User: The target is a DUF1801 domain-containing protein from Enterococcus: MLKTDIQTFYPTYSALEKQKLTELQKLIHKIAEESQIEIVESTKWGQLSFATPNGTPLRIDRFSDTRIALFVHCQTHLIEDWRSLFSDTLNFSKNRAILFELDEPIPEEPLKICIDQAFNYHSKEKKG
The starting minibinder is: QSISEELEKILERLLRKIKDPRLRKYIQRIIRRIRKSKNEEEKRRLLQILLKIIKQLLRREKKAKKKEQ

Here is the predicted structure of the unmutated complex.
Amino acid sequence: MLKTDIQTFYPTYSALEKQKLTELQKLIHKIAEESQIEIVESTKWGQLSFATPNGTPLRIDRFSDTRIALFVHCQTHLIEDWRSLFSDTLNFSKNRAILFELDEPIPEEPLKICIDQAFNYHSKEKKG
Amino acid sequence: QSISEELEKILERLLRKIKDPRLRKYIQRIIRRIRKSKNEEEKRRLLQILLKIIKQLLRREKKAKKKEQ
Repeated sequence: MLKTDIQTFYPTYSALEKQKLTELQKLIHKIAEESQIEIVESTKWGQLSFATPNGTPLRIDRFSDTRIALFVHCQTHLIEDWRSLFSDTLNFSKNRAILFELDEPIPEEPLKICIDQAFNYHSKEKKG
Repeated sequence: QSISEELEKILERLLRKIKDPRLRKYIQRIIRRIRKSKNEEEKRRLLQILLKIIKQLLRREKKAKKKEQ
């Protein structure tokens, strides 16, 4: 699996932004690997994008001087559900993004749930 | 008669099957917060979403074990 080099993809970003984006990239791949899901990285609207066979794409990018973001398509309504479930741990922007402070650790537990839902957004539910 | 109470019982049972203790603890905190809600329709909706999430997590743990063998 080829991972985009964050240093090269976002060359003008600060070292801290690049480090945090790299941490988020690694987490996305770790979750995919644990679930045996293949990721294809690409560029969407100048942003690093992660596509999966049965999911809705995720994107990561700078959000402000102090934050980066994980973006999802607003038509999925995922942010609305996540805000209701995870508002004490995650921060959100409108109906399209989860926000992360550069100076705080990424909270892995809620994010694992969110990313797993995105990876399976179009999956057919099987009974078991 | 309470659909929410039945969903909570099912969720607690399934949650014990999740192997990651940090994830189990986090989800349990969410269930406790939802239980306090006075809006029964919203409570039921959130519990149903959470049930789907837990089932998917368990299904993936089961598939990962098969591949390791």
How does it sit on the target?

Model: Every structure and binding effect here is computed, and none of these binders has been made or tested. The binder docks through helices 2 and 3. Its Leu23, Tyr26, Ile27, Ile30, Leu46 and Ile53 cover a hydrophobic patch that includes target Leu85, Phe86, Pro110 and Ile113. Around the patch, binder arginines pair with target acids: Arg22 with Glu109, Arg29 and Arg33 with Asp88, and Arg45 with Asp81. This design begins as the incumbent, the best so far, on which each variant is built.

User: Does the p.Ala64Asn variant outperform the incumbent at binding?

Model: No, they are predicted to perform alike. In helix 3, Ala64 only grazes target Glu34 and Gln36, whereas asparagine hydrogen-bonds to the Glu34 backbone. Binder Arg29 and Arg45 lose their salt bridges, which may offset that gain. The incumbent stays.

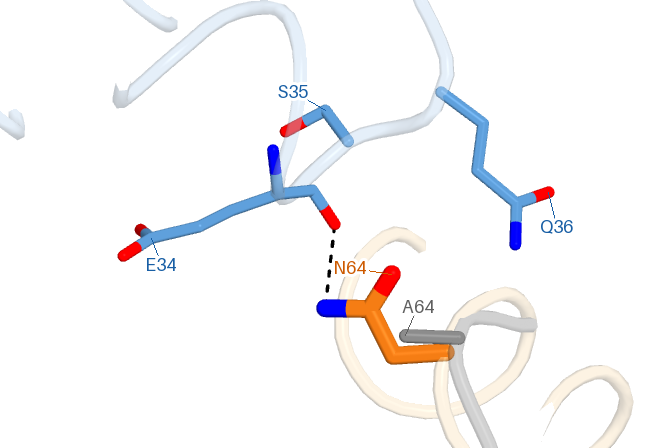
The change p.Ala64Asn, with the old side chain gray, the new one orange, and target Glu34, Ser35 and Gln36 blue. In every panel, a dashed line is a polar contact in that particular model; a bond that most other predictions lack is treated as absent in the text.

User: Does the variant with p.Glu42Ser and p.Ile53Leu retain less affinity than the incumbent?

Model: Yes, it is predicted to retain less. In helix 3, Ser42 gives up a faint contact with target Ser84, while Leu53 keeps target Ile113 but loses Gln117. Binder Leu23 and Tyr26 also come away from Ile113, despite new packing elsewhere. Isoleucine's branching may fit better, though neither change is tried alone.

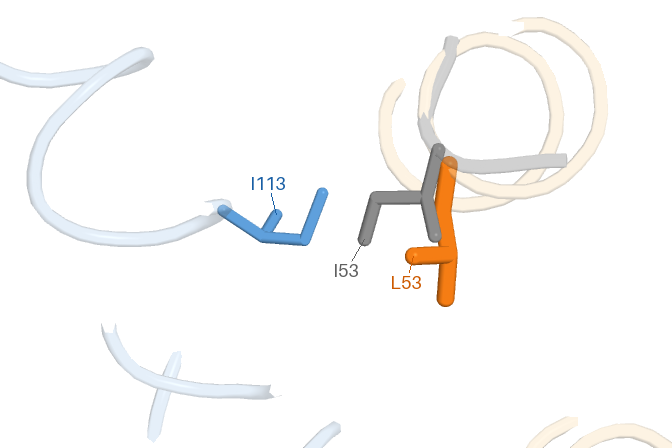
The change p.Ile53Leu by target Ile113, with the old binder overlaid on the new pose.

User: What does p.Arg33Tyr do to the binder's affinity?

Model: Nothing meaningful; predicted affinity holds steady. Arg33, in helix 2, pairs with target Asp88 and hydrogen-bonds to the backbone of Ser84 and Leu85. Tyrosine merely brushes target Ser87, but binder Ile30 gains packing on Leu85, perhaps compensating. The change is not kept.

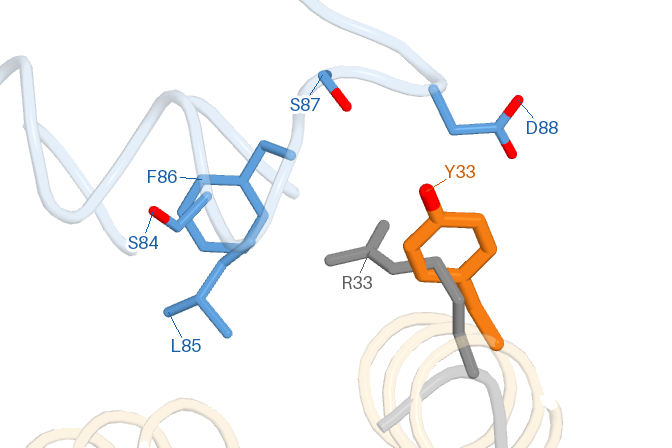
The change p.Arg33Tyr beside target Ser84 through Asp88.

User: Verdict on p.Arg33Asp with p.Glu42Ala?

Model: Detrimental, by prediction. The variant has no reliable docked arrangement, so its contacts are unknown. Aspartate would put a negative charge near target Asp88, where arginine forms a salt bridge. Repulsion is plausible, but its effect cannot be separated from that of shortening binder Glu42.

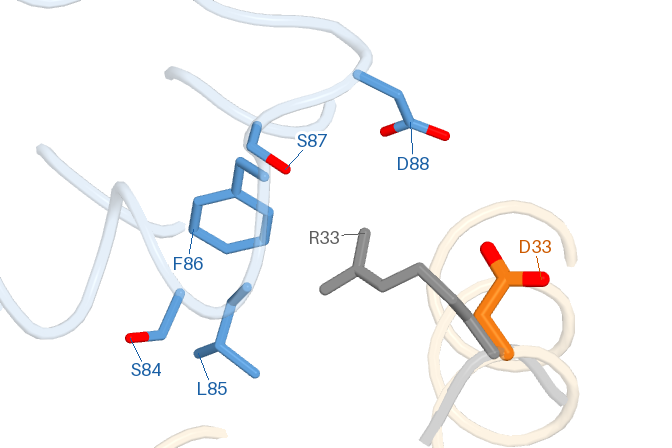
The change p.Arg33Asp beside target Ser84 through Asp88.

User: How would p.Glu42Gln change the interaction with the target?

Model: It likely wouldn't change it, according to the predictions. Glu42 only skims target Ser84, and glutamine finds no lasting contact. Binder Arg45 loses its bridge to target Asp81 at no evident cost. The charge at position 42 seems unimportant, and the starting design remains the incumbent.

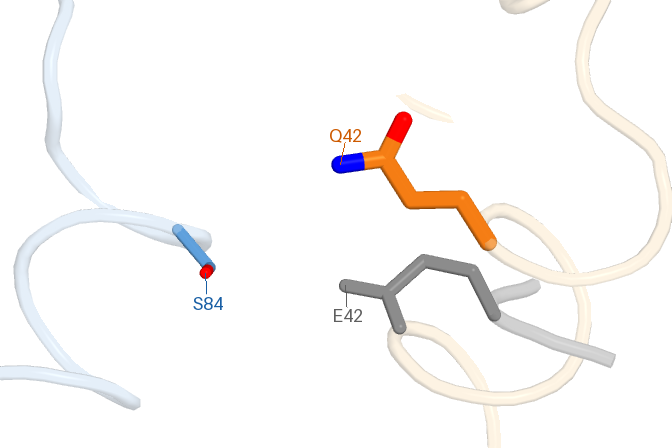
The change p.Glu42Gln near target Ser84.

User: Does the variant with p.Leu57Val and p.Lys67Arg outperform the incumbent?

Model: Yes, it is predicted to bind better, and both changes carry forward. In helix 3, Leu57 lightly touches target Asp116 and Lys67 rests against target Gln36, yet neither replacement holds a stable contact. Binder Tyr26 also loses its packing on target Ile113. These contacts do not explain the improvement.

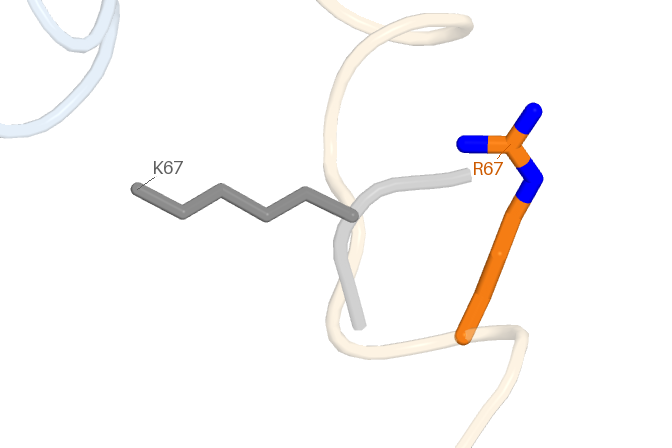
The change p.Lys67Arg, with the old binder overlaid on the new pose and no target residue near enough to draw.

User: Does the p.Tyr26Phe variant retain less affinity than this incumbent?

Model: No, it is expected to retain about the same. Either ring, projecting from helix 2, lies against target Phe86, Thr89, Glu109 and Pro110. Without the hydroxyl, phenylalanine loses the hydrogen bond to Thr89, but it picks up target Ile113, possibly an even trade. Tyrosine stays.

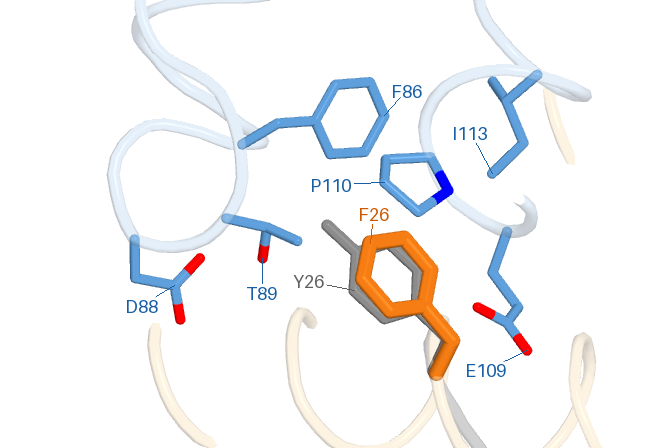
The change p.Tyr26Phe among target Phe86, Thr89, Glu109, Pro110 and Ile113.

User: What does p.Arg60Thr do to affinity?

Model: It lowers predicted affinity sharply. In the incumbent, Arg60 extends from helix 3 to form a salt bridge with target Asp116, lying against target Lys112 despite their like charges. Threonine is short and neutral, so it probably cannot substitute, although the variant gives no dependable pose to inspect.

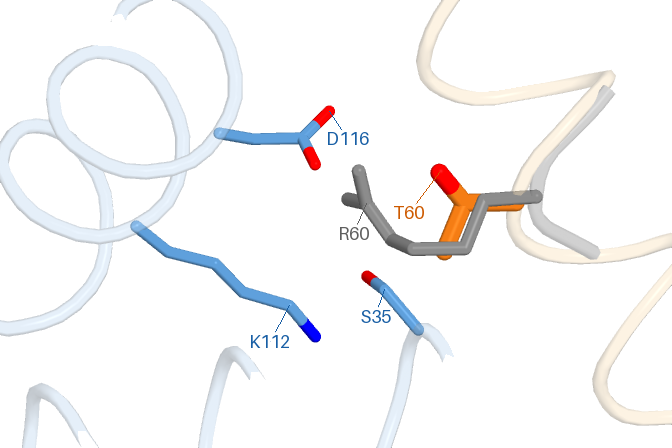
The change p.Arg60Thr near target Ser35, Lys112 and Asp116, with the variant overlaid on the earlier pose.

User: Verdict on p.Arg59Trp?

Model: Strongly detrimental to computed binding. Arg59, in helix 3, hardly reaches target Lys126. Tryptophan settles against that lysine, while binder Leu50 loses contact with target Leu85. A bulky ring at the edge may disturb the central packing, though so small a difference in contacts explains the large drop only partly.

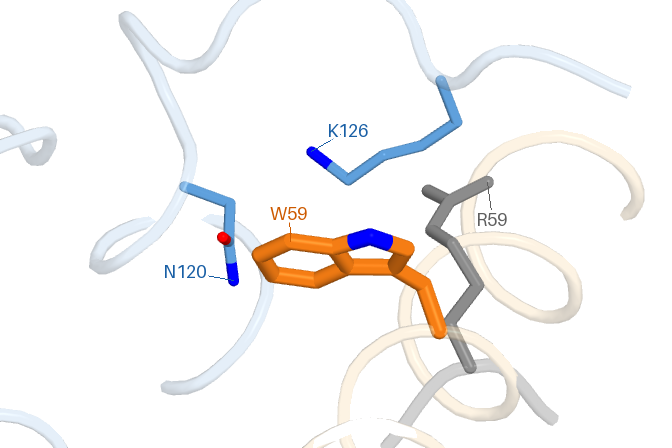
The change p.Arg59Trp near target Asn120 and Lys126.

User: How would p.Arg22Lys with p.Ala64Met change the interaction?

Model: It is predicted to strengthen it greatly, and this variant becomes the incumbent. In helix 2, Lys22 still leans on target Glu109 but lacks arginine's salt bridge. In helix 3, Met64 reaches target Glu34, where alanine has no persistent contact. Nearby, binder Arg60 gains a salt bridge to Glu34, and binder Lys63 meets target Ser35 and hydrogen-bonds to its backbone. Better seating of this end of helix 3 may be the reason, but neither change can be credited alone.

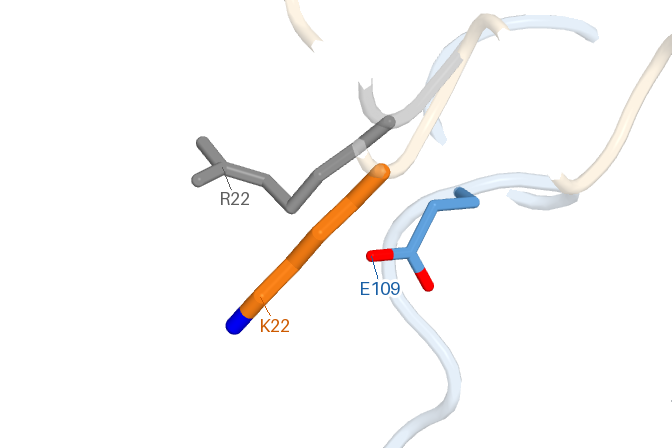
The change p.Arg22Lys beside target Glu109.

User: Does the p.Arg33Lys variant outperform the incumbent?

Model: Yes, it outperforms in the predictions, and Lys33 is kept. Lysine gives up arginine's backbone hydrogen bonds and salt bridge, only grazing target Ser87 and Asp88. Meanwhile binder Tyr26 regains target Ile113, and binder Ile30 meets target Leu85. The hydrophobic face may settle more closely. Since tyrosine here also brings the Ile30 contact without a benefit in the starting design, that contact alone seems insufficient.

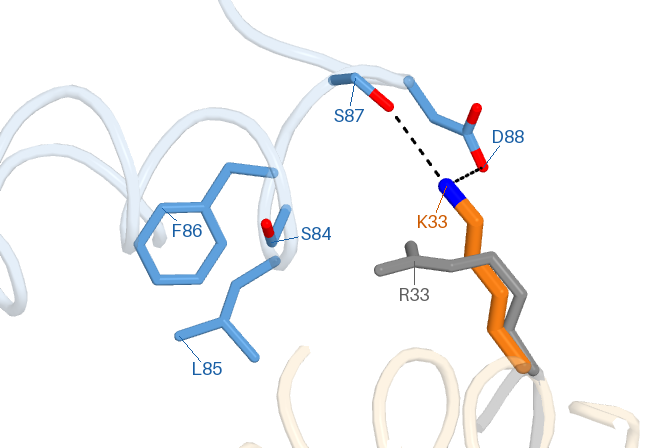
The change p.Arg33Lys beside target Ser84 through Asp88.

User: Does the variant with p.Tyr26Phe and p.Arg45Tyr retain less affinity?

Model: Yes, far less, as modelled. Phe26 keeps target Ile113 but otherwise moves to Leu85 and Gln117. Position 45, in helix 3, trades its salt bridge with target Asp81 for packing on Glu109, Pro110 and Ile113, where binder Tyr26 sits in the incumbent. Binder Arg60 also loses its bridge to target Asp116. This suggests a rearranged interface, perhaps because the rings compete for one patch.

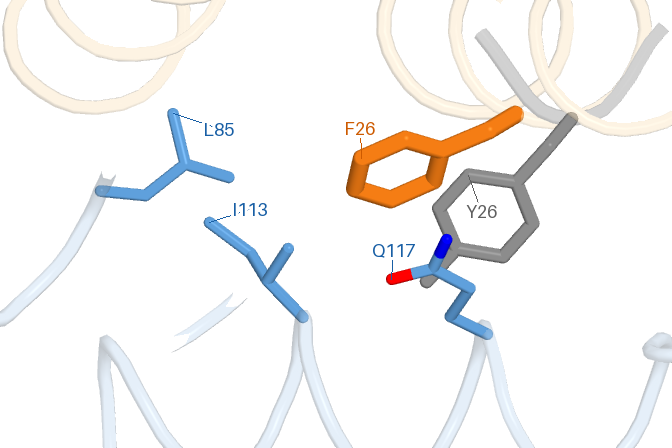
The change p.Tyr26Phe near target Leu85, Ile113 and Gln117, with the old binder overlaid on the new pose.

User: What do p.Leu23Glu and p.Arg45Ile together do to affinity?

Model: They lower computed affinity steeply, leaving no trustworthy pose. Leu23, in helix 2, lies against target Glu109 and Ile113, so glutamate would bring a negative charge next to an acid and a hydrophobic side chain. Isoleucine cannot preserve the bridge from binder Arg45 to target Asp81. Either change, or both, could be responsible.

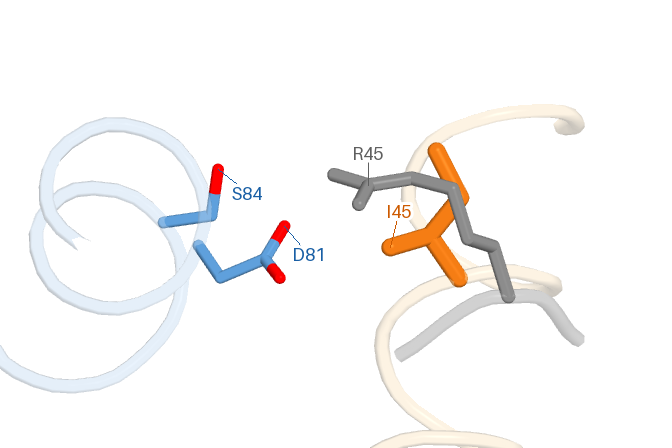
The change p.Arg45Ile near target Asp81 and Ser84, with the variant overlaid on the earlier pose.

User: Verdict on p.Arg60Tyr?

Model: Highly detrimental to predicted binding. Arg60 now rests on target Ile31 and Glu34 and forms salt bridges with Glu34 and Asp116. Tyrosine touches target Ser35 and Asp116 and hydrogen-bonds to Asn120, but offers no charge. Binder Asp20 also loses its bridge to target Lys112. Taken with threonine, this suggests that the site favors a long, positive side chain.

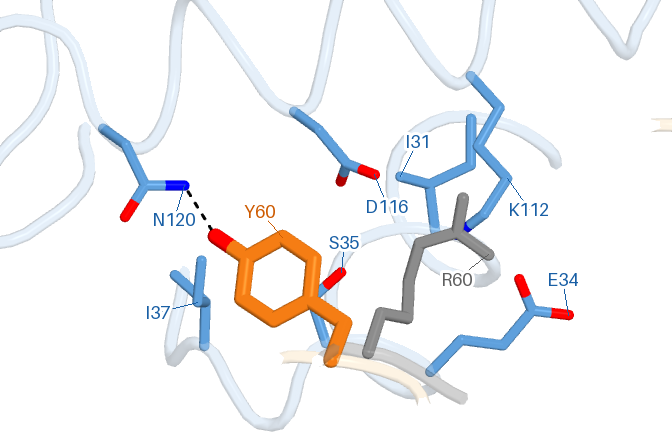
The change p.Arg60Tyr among target Ile31, Glu34, Ser35, Lys112, Asp116 and Asn120.

User: How would p.Tyr26Phe alone change the current incumbent's interaction?

Model: It is expected to weaken it. The ring keeps the same packing partners but loses the hydrogen bond to target Thr89, and binder Leu46, Arg60 and Lys63 shed some packing. Unlike in the earlier, neutral comparison, tyrosine already reaches target Ile113, so phenylalanine may have nothing to offer in exchange.

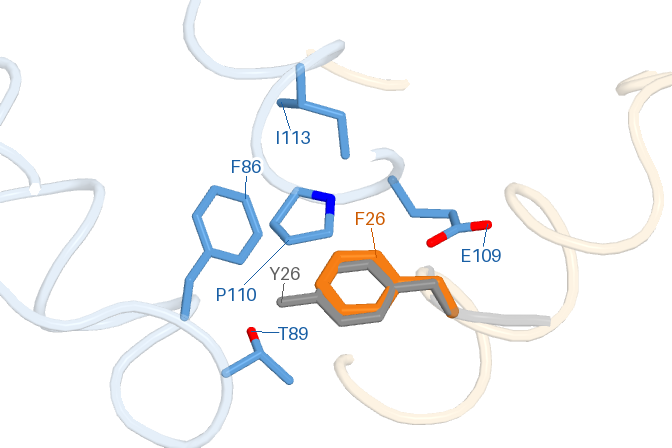
The change p.Tyr26Phe beside target Phe86, Thr89, Glu109, Pro110 and Ile113.

User: Does the p.Lys52Thr variant outperform the incumbent?

Model: No, it is predicted to underperform by a wide margin. Lys52, in helix 3, lies against target Lys124 despite their shared charge. Threonine meets target Asp116 instead, and the binder shifts. Its Lys25 gains a bridge to target Asp88, but its Asp20 parts from target Lys112, and its Lys22 and Leu23 leave target Glu109. Lysine's long chain may help hold the pose.

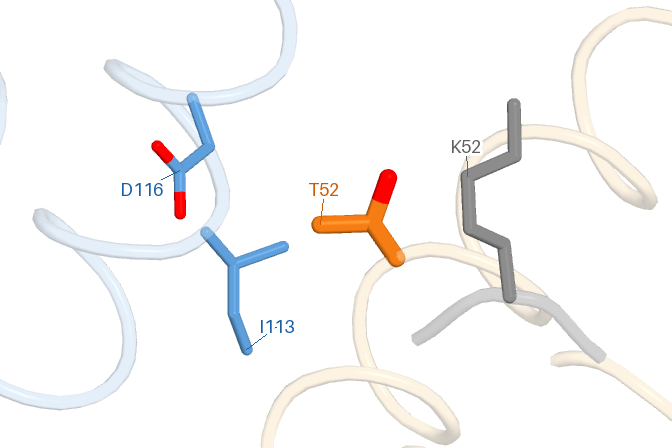
The change p.Lys52Thr near target Ile113 and Asp116, with the old binder overlaid on the new pose.

User: Which design is best overall?

Model: It is the incumbent carrying p.Arg22Lys, p.Arg33Lys, p.Leu57Val, p.Ala64Met and p.Lys67Arg: QSISEELEKILERLLRKIKDPKLRKYIQRIIRKIRKSKNEEEKRRLLQILLKIIKQVLRREKKMKKREQ
It is predicted to bind far better than the start, with a confidently modelled interface.

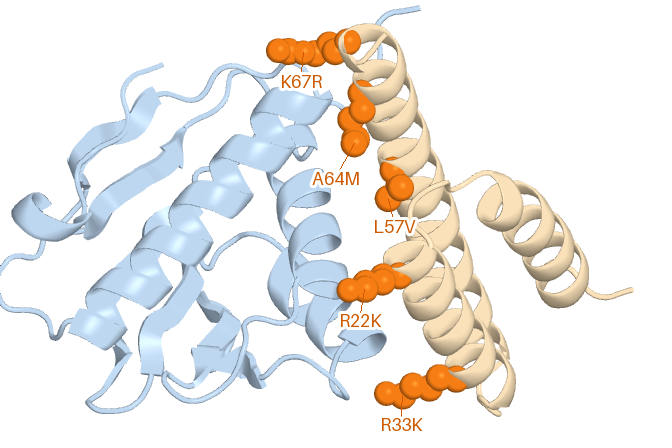
The whole final complex, with the target pale blue, the binder pale orange and side chains differing from the start as orange spheres.

User: What does this target want from a binder?

Model: The predictions favor a hydrophobic center with a mostly positive rim. Binder Leu23, Ile27 and Ile53 cover target Ile113, while binder Ile30, Leu46 and Leu50 cover target Leu85. Position 26 suits tyrosine, whose ring packs while its hydroxyl bonds to target Thr89. At the rim, the clearest preferences are arginine at 60, bridging target Glu34 and Asp116, and lysine at 52. Binder Asp20, Arg29 and Arg45 meet opposite charges, and lysine is favored over arginine at 33. Lys22 with Met64, and Val57 with Arg67, are supported only as pairs.

The predictions disfavor threonine or tyrosine at 60, threonine at 52 and tryptophan at 59. Acids at 23 or 33, leucine at 53 and uncharged replacements at 45 also look risky, though that evidence comes only from combined changes.